# Mutations at the interface of a minibinder with an excisionase-family DNA-binding protein

The target is a DNA-binding protein of the excisionase family, or possibly one domain of it.

Target sequence: MSVLRATRPALRRPTESESRMALESSRRLGAVVADLDQPGEDGSGQGGAEVVVQVKGQGASESLTIPLSALTLLRMILEEMAQGNAITITPVHAELTTQEGADLLHVSRPFLIKLLEGGEIPYRTVGRHRRVRFDDLMAYKQHTDVARAKVLDELVSQAQELDMGY

Starting binder sequence: SREEKLDKLLRIAIKWIESIKDEELADAVEEFMKMEMRKLDEKLRRLRESGDSDENREKIRRLKELKRRFDEKYRELQDIKREFKKLR

The predicted pose of the binder on its target:
């Protein structure tokens, strides 16, 4: 007997029809998300904005209020499906261990610890273990991603100006 | 000068890499420097072959100094990358 059967959902790529549907839907959703993601009156942004969506099925419809961020995630999912990619969703806790944080930044755990001890990323301790907020890791990642791109663009631009002089 | 501007930006980039320990930027800047040093060698070769003029001699002097500064910074970057590997 198999009263309890644990089966993980199979990770599969979208069909060609699903990809086409996802492409069309992602385009339409993109325009809606852009309109809804306008800055607030005080310029602070509205990351906590809400959206009402209507889900219609056979003989029924439901109106749901969801965070705008959930709709943005849906758009990202549709974009990946349009490219034919399979998707997994892995929840990330608000606070992470150093190993989890290192995995998120694609660095070694000792490297992350060096960043924490150097004051680059805020952390707190729980017993003998460090905990790092997800938001603080993402802020660091965002800052370095932007800085990296800017540095490389400027270096290339200046090298091109040099070439034109020779 | 264009040479001084590029050299200054590279120095800033290397200090940034060391400060925030950005391995991805270190790899990208290393690749950039390798490419640019090869281009500098080729430009120097072409200028030496294109005739002996005051203008060419000045350009050669400027590019030789830029290359010397690049060599120094390349070695510094390699040292920084070695320090990153000790953290692994």
């Amino acid at each position: 007997m198999s009263v309890l059967r644990a089966t993980r959902p199979a990770l599969r790529r979208p069909t060609e029809s699903e990809s086409r549907m996802a492409l069309e839907s992602s385009r339409r959703l993109g325009a809606v998300v852009a309109d809804l993601d306008q800055p607030g009156e005080d310029g602070s942004g509205q990351g906590g904005a809400e959206v009402v969506v209507q889900v219609k099925g056979q003989g029924a419809s439901e109106s749901l209020t969801i965070p705008l961020s959930a709709l943005t995630l849906l758009r990202m999912i549709l974009e990946e499906m349009a490219q034919g990619n399979a998707i997994t969703i892995t929840p990330v806790h608000a606070e992470l261990t150093t190993q989890e944080g290192a995995d998120l930044l694609h660095v070694s755990r000792p490297f992350l610890i060096k960043l924490l001890e150097g004051g680059e990323i805020p952390y707190r301790t729980v017993g003998r273990h460090r905990r790092v907020r997800f938001d603080d890791l993402m802020a660091y990642k965002q800052h370095t991603d932007v800085a990296r791109a800017k540095v490389l663009d400027e270096l290339v631009s200046q090298a091109q100006e040099l070439d034109m002089g020779y | 000068s264009r040479e001084e501007k590029l050299d200054k930006l590279l120095r800033i980039a290397i200090k940034w890499i060391e400060s925030i320990k950005d391995e991805e930027l270190a790899d990208a800047v290393e690749e950039f420097m390798k490419m640019e040093m090869r281009k500098l060698d080729e430009k120097l070769r072409r200028l030496r072959e294109s005739g002996d003029s005051d203008e060419n001699r000045e350009k050669i002097r400027r590019l030789k100094e830029l290359k010397r500064r690049f060599d120094e910074k390349y070695r510094e970057l390699q040292d920084i990358k070695r320090e990153f590997k000790k953290l692994r």

All structures and effects on binding described here come from computational prediction, not laboratory measurement.

## The face around target Ala159 and Tyr166

Round 1 tests Glu36Val. In the binder's second helix, Glu36 rests against target Ala159, near the like charge of Asp163. Modeling suggests that the binder loses affinity upon this mutation. The variant cannot be placed reliably on the target, so it is unclear why removing an apparent repulsion does not help.

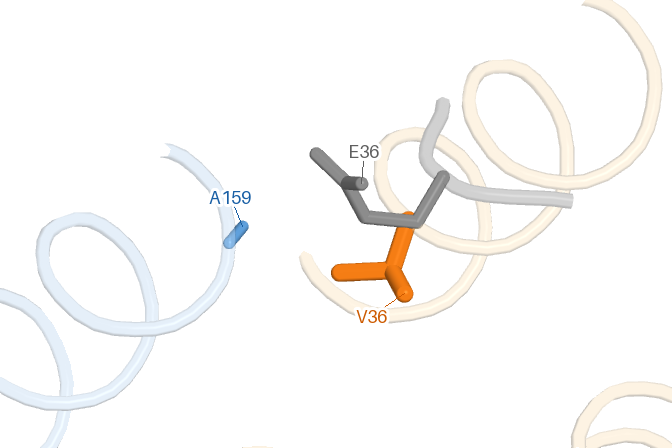
Glu36Val overlaid on the earlier pose near target Ala159, with the old side chain gray, the new one orange and target residues blue. Here and below, any dashes link polar atoms that lie close in one sampled model; the discussion ignores those that don't recur across predictions.

Round 2 combines Ala28Gln + Leu63Arg. Ala28, in the second helix, contacts target Leu152, and Leu63, in the third, contacts Tyr166. Predicted affinity turns out lower. The binding mode is uncertain; a charge may suit the tyrosine ring less than leucine does, but the two mutations cannot be separated.

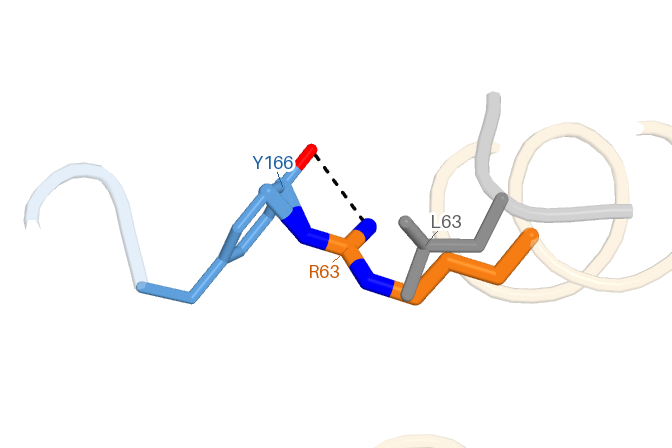
Leu63Arg beside target Tyr166.

Round 3 makes Leu66Ile at a third-helix position that only grazes target Leu162. Placed in the best design so far, it shifts predicted binding unfavorably. No dependable complex emerges, though isoleucine's branching near the backbone might disturb the binder's own helical packing.

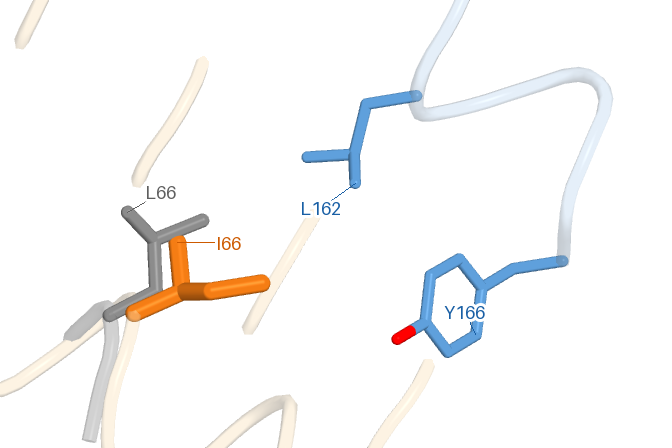
Leu66Ile overlaid on the earlier pose near target Leu162 and Tyr166.

Round 4 pairs Phe32Ile + Leu66Tyr. Phe32, in the second helix, lies across target Leu155, Val156 and Ala159, while Leu66 is marginal to the interface. The model suggests a loss of affinity. The pose is unresolved, and either poorer coverage of this hydrophobic patch or crowding by the tyrosine could be responsible.

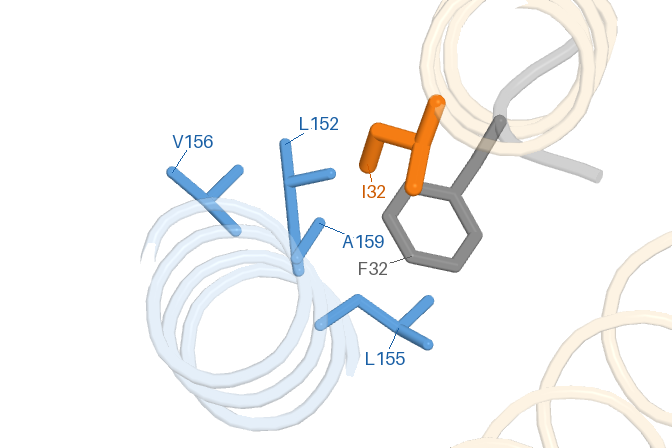
Phe32Ile among target Leu152, Leu155, Val156 and Ala159.

Round 5 introduces Leu47Ala, shortening a second-helix side chain that leans on target Tyr166. Computed affinity comes out lower. With no trustworthy pose, one can only infer that alanine offers too little nonpolar surface to the ring or to neighboring binder residues.

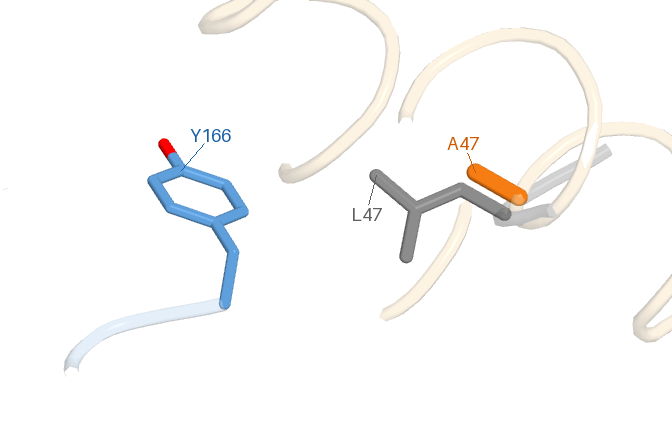
Leu47Ala overlaid on the earlier pose beside target Tyr166.

Round 6 tests Leu6Val + Arg62Met. Leu6, in the first helix, meets target Gln158 and Ala159, and Arg62, in the third, brushes Tyr166. Together the mutations move predicted binding in an unfavorable direction. Docking is uncertain; valine's shorter reach is a plausible cause, but it is not tested alone.

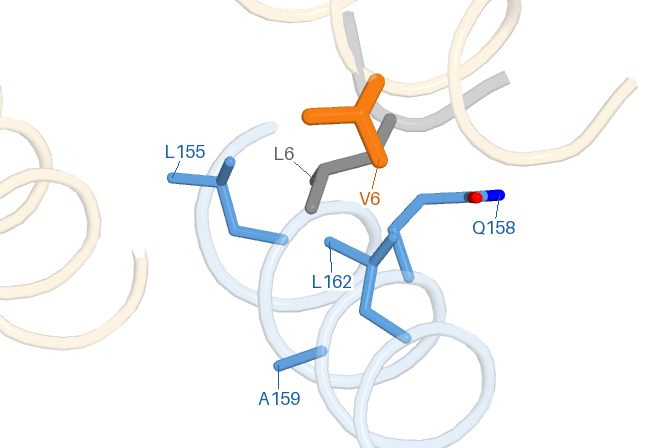
Leu6Val near target Leu155, Gln158, Ala159 and Leu162.

## Along the target helix and around Phe111

Round 7 brings together Asp22Glu + Phe32Asn + Lys43Gly. Asp22, in the loop after the first helix, forms a salt bridge with target Arg148, and Phe32 covers the patch around Leu155. Lys43, in the second helix, pairs with target Asp163 and touches Tyr166. Modeling suggests a large loss of affinity. No reliable complex is found. Asparagine is a poor match for a hydrophobic patch, and glycine removes a charge pair and tends to weaken helices, so several costs may add up.

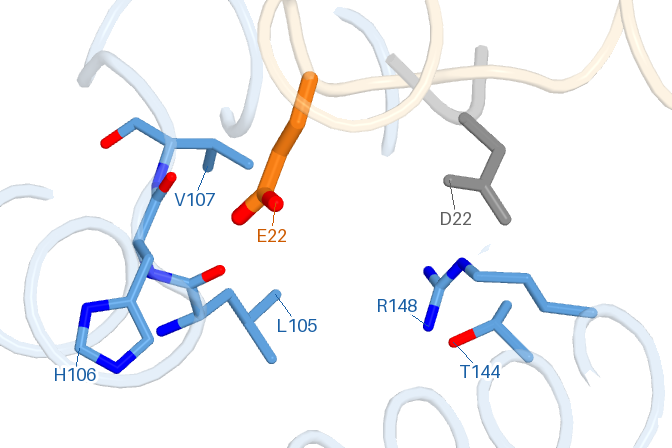
Asp22Glu overlaid on the earlier pose near target His106, Val107, Thr144 and Arg148.

Round 8 tries Glu36Asp + Leu87Tyr. Glu36 adjoins target Ala159 and Asp163, while Leu87, at the end of the third helix, contacts Phe111 and Lys114. Affinity is predicted to be lower. The pose is again doubtful, leaving open whether aspartate's weaker helix preference or tyrosine's bulk matters more.

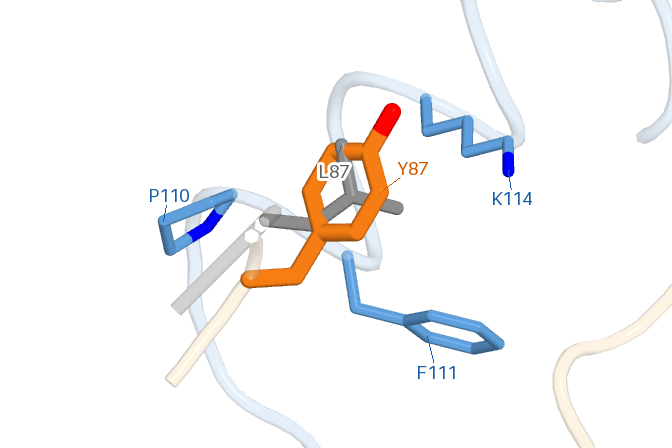
Leu87Tyr near target Pro110, Phe111 and Lys114.

Round 9 combines Arg2Ala + Ala28Gln. Arg2, at the start of the first helix, lies against target Leu162, and Ala28 against Leu152. This pair shifts predicted binding favorably and is carried forward. Both contacts persist, and Ala2 adds a backbone hydrogen bond to target Gln158. Elsewhere, binder Ile20 loses its backbone hydrogen bond to target Tyr140, and binder Lys21 leaves target Leu115. A smaller residue may let the helix end settle closer, although neither mutation is isolated. Gln28 is evidently tolerable here, which casts suspicion on Leu63Arg in round 2.

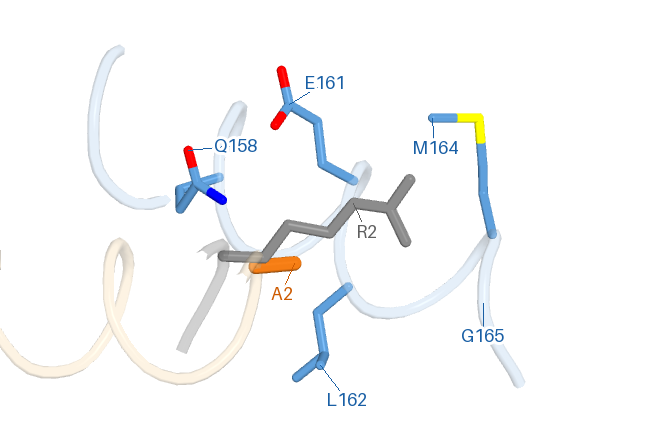
Arg2Ala near target Gln158, Glu161 and Leu162.

Round 10 makes Leu9Lys + Lys21Glu + Glu24Lys. Leu9, in the first helix, touches target Gln158; Lys21, in the loop, sits near the like charge of Lys114; and Glu24, in the second helix, forms a salt bridge with Arg148. The model indicates a gain in affinity, and all three are kept.

Binder Glu21 now contacts target Val107 and Phe111 and hydrogen-bonds to both the side chain and backbone of Ser108. Binder Lys9 reaches target Glu154 as well as Gln158. Binder Arg88 gains a hydrogen bond to the backbone of target His106, while binder Leu87 leaves target Lys114. Lys24 still lies against target Arg148, now as a like charge. The new loop contacts may outweigh that repulsion, but the credit belongs to the set.

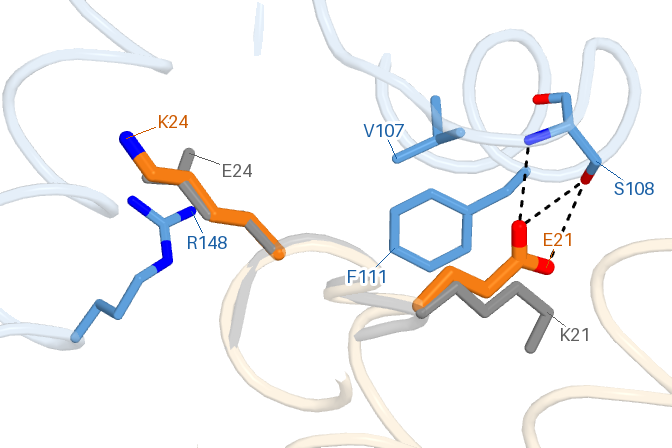
Lys21Glu + Glu24Lys near target Val107, Ser108, Phe111 and Arg148, with the old binder overlaid on the new pose.

Round 11 tests Glu3Val + Glu21Arg. Glu3, in the first helix, touches target Leu162 and Tyr166 and hydrogen-bonds to the latter, while Glu21 holds Ser108. Predicted affinity turns out lower. Val3 retains only target Leu162, and Arg21 merely skims Ser108. Binder Leu47 and Lys59 also leave target Tyr166, and binder Lys43 fits less closely against target Asp163. New contacts from binder Ile20 to target Phe111 and binder Leu66 to target Leu162 apparently cannot offset the loss of hydrogen bonds at both ends of the interface.

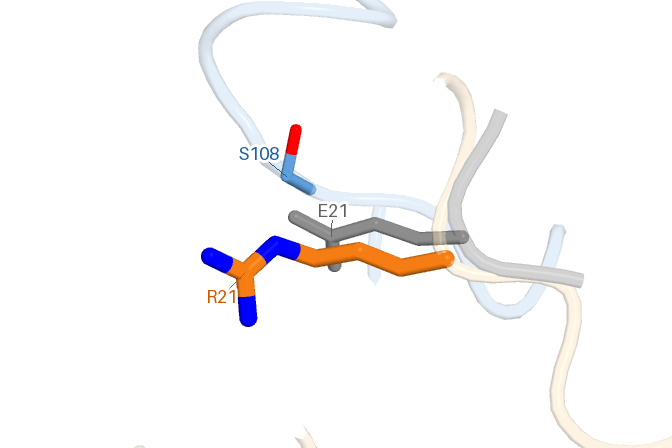
Glu21Arg beside target Ser108, with the old binder overlaid on the new pose.

## Target Asp163, Arg148 and their surroundings

Round 12 introduces Lys39Val, replacing a second-helix residue that forms a salt bridge with target Asp163. In the best design so far, it shifts predicted binding sharply for the worse. There is no credible pose to show why. The charge pair is necessarily gone, but the cost could instead come from putting a short, branched, nonpolar side chain at a polar helical position.

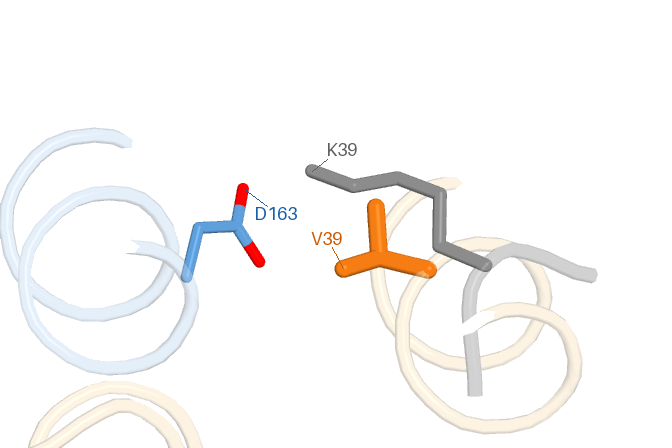
Lys39Val overlaid on the earlier pose beside target Asp163.

Round 13 pairs Leu25Lys + Leu63Ala. Leu25, early in the second helix, nestles among target Arg148, Val151 and Leu152, and Leu63 supports Tyr166. Modeling suggests that the binder loses much of its affinity. Its placement is unreliable. Lysine would bring positive charge into a largely nonpolar site beside an arginine, and alanine would offer the tyrosine less surface, so either or both may be responsible.

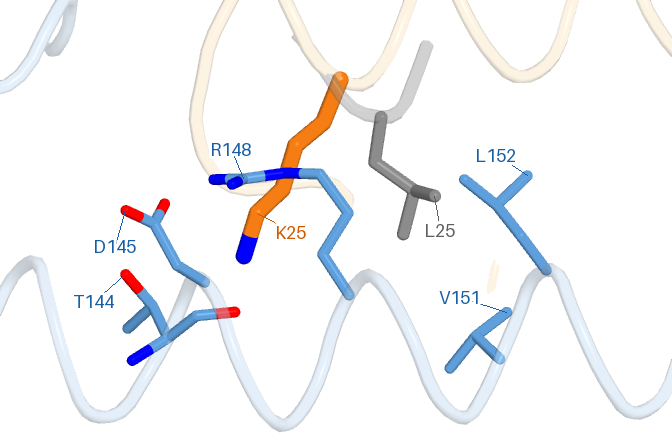
Leu25Lys overlaid on the earlier pose near target Arg148, Val151 and Leu152.

Round 14 makes Ile20Asn at the end of the first helix, where isoleucine now has only slight contact with target Val107 and Phe111. Computed affinity is higher, and the mutation is retained. Asn20 is just as peripheral, grazing the same residues and target Tyr140. The contacts do not explain the gain; asparagine may simply suit the turn into the loop.

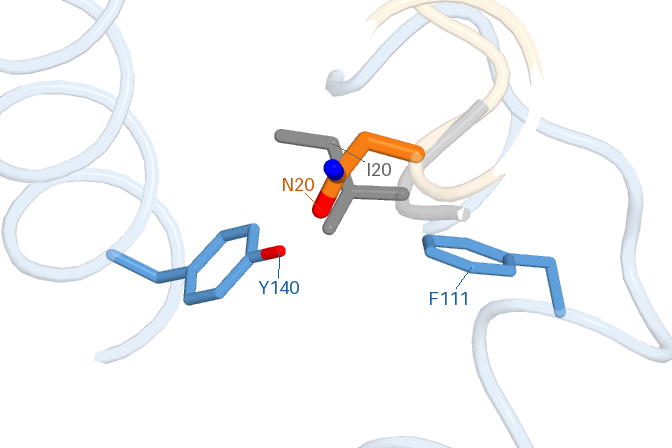
Ile20Asn near target Phe111 and Tyr140.

Round 15 returns to Glu36Val, with the glutamate still against target Ala159 and close to Asp163. This time the mutation leaves predicted binding about where it was, and it is not adopted. Val36 lightly touches target Ala159 and Met164, while binder Glu3 and Leu47 lose contact with target Tyr166. Relief of repulsion may balance those losses. The contrast with round 1 suggests that the effect depends on the surrounding sequence.

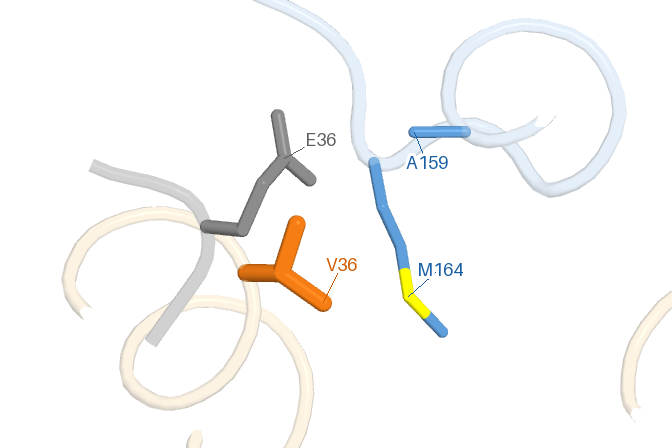
Glu36Val near target Ala159 and Met164.

Round 16 combines Lys9Ala + Trp16Arg, both in the first helix. Lys9 lies along target Glu154 and Gln158, and Trp16 against Ala147. The model suggests that the binder gains affinity, and both are carried forward. Ala9 makes only glancing contact with target Glu154, Leu155 and Gln158, as Arg16 does with Thr144, Ala147, Arg148 and Val151. Binder Lys5 also loses its contact with target Gln158. Added contact therefore cannot account for the gain, which may reflect alanine's helix preference or the removal of a bulky ring from the rim.

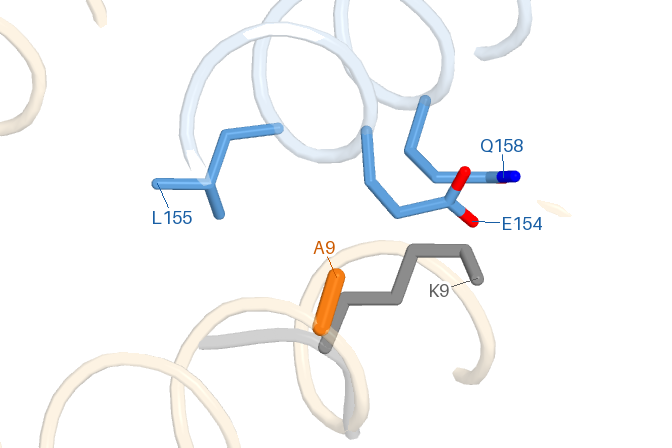
Lys9Ala near target Glu154, Leu155 and Gln158.

## Polar contacts at target Ser108 and Asp163

Round 17 tests Glu21Asp, shortening the loop residue that contacts target Val107 and Phe111 and hydrogen-bonds to Ser108. Predicted affinity turns out lower. Asp21 keeps only the contact with target Phe111. Because the charge is unchanged, glutamate's extra methylene group is probably needed to reach the serine.

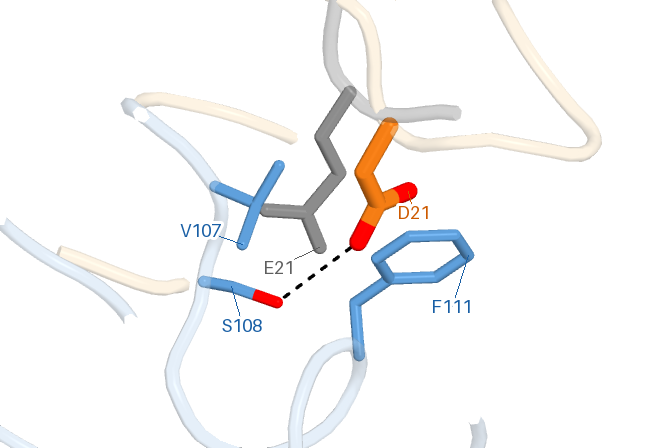
Glu21Asp near target Val107, Ser108 and Phe111.

Round 18 makes Lys39Glu, reversing the charge that pairs with target Asp163. The mutation leaves predicted binding essentially unchanged and is not kept. Glu39 now faces a like charge, and binder Glu36 loses contact with target Ala159. This salt bridge thus seems dispensable, at least in this background. The loss with valine in round 12 more likely reflects a preference for a long, polar, helix-compatible side chain.

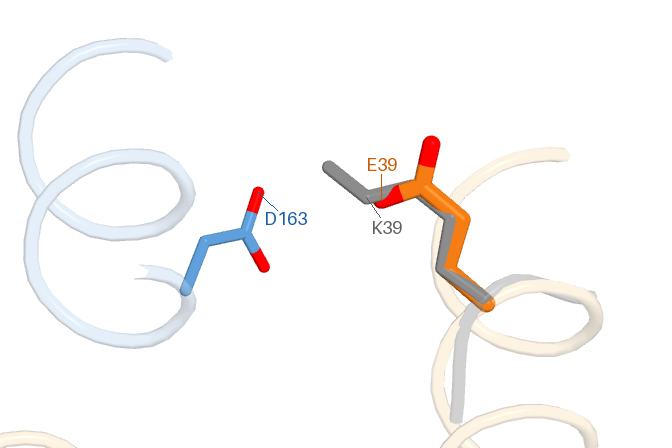
Lys39Glu beside target Asp163.

## What the target favors in a binder

The best design overall comes from round 16 and carries Arg2Ala + Leu9Ala + Trp16Arg + Ile20Asn + Lys21Glu + Glu24Lys + Ala28Gln. Its interface is modeled with confidence, and it is predicted to bind far better than the starting design.

Final binder sequence: SAEEKLDKALRIAIKRIESNEDEKLADQVEEFMKMEMRKLDEKLRRLRESGDSDENREKIRRLKELKRRFDEKYRELQDIKREFKKLR

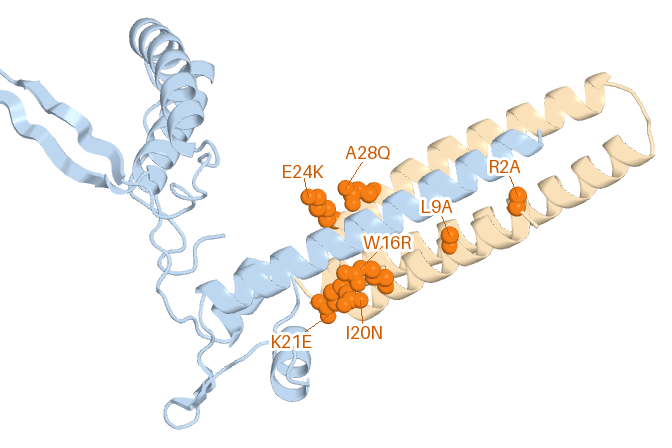
The final complex, with the target pale blue, the binder pale orange and side chains that differ from the start as orange spheres.

The predictions favor a hydrophobic center, in which binder Leu6, Leu10, Leu25 and Phe32 cover target Val151, Leu152, Leu155 and Ala159. At one end, binder Leu47 and Leu63 lie against target Tyr166, joined by Lys43, Lys59 and a hydrogen bond from Glu3. Designs that shrink these tested leucines or Phe32, or make them polar, fare worse, although only Leu47 is changed alone.

At the other end, the clearest preference is for glutamate at binder position 21, long enough to hydrogen-bond to target Ser108; the aspartate and arginine variants both lose that link. Binder Asp22 and Lys43 keep salt bridges to target Arg148 and Asp163, respectively, but neither is tested in isolation. Charge matching alone is a weak guide, since like charges are tolerated at binder positions 24, 36 and 39.

At the rim, the predictions favor asparagine at binder position 20 and, within combined mutations, alanine at 2 and 9, arginine at 16 and glutamine at 28. They argue against valine at 39, isoleucine at 66, a shorter acid at 21 and any thinning of the hydrophobic center.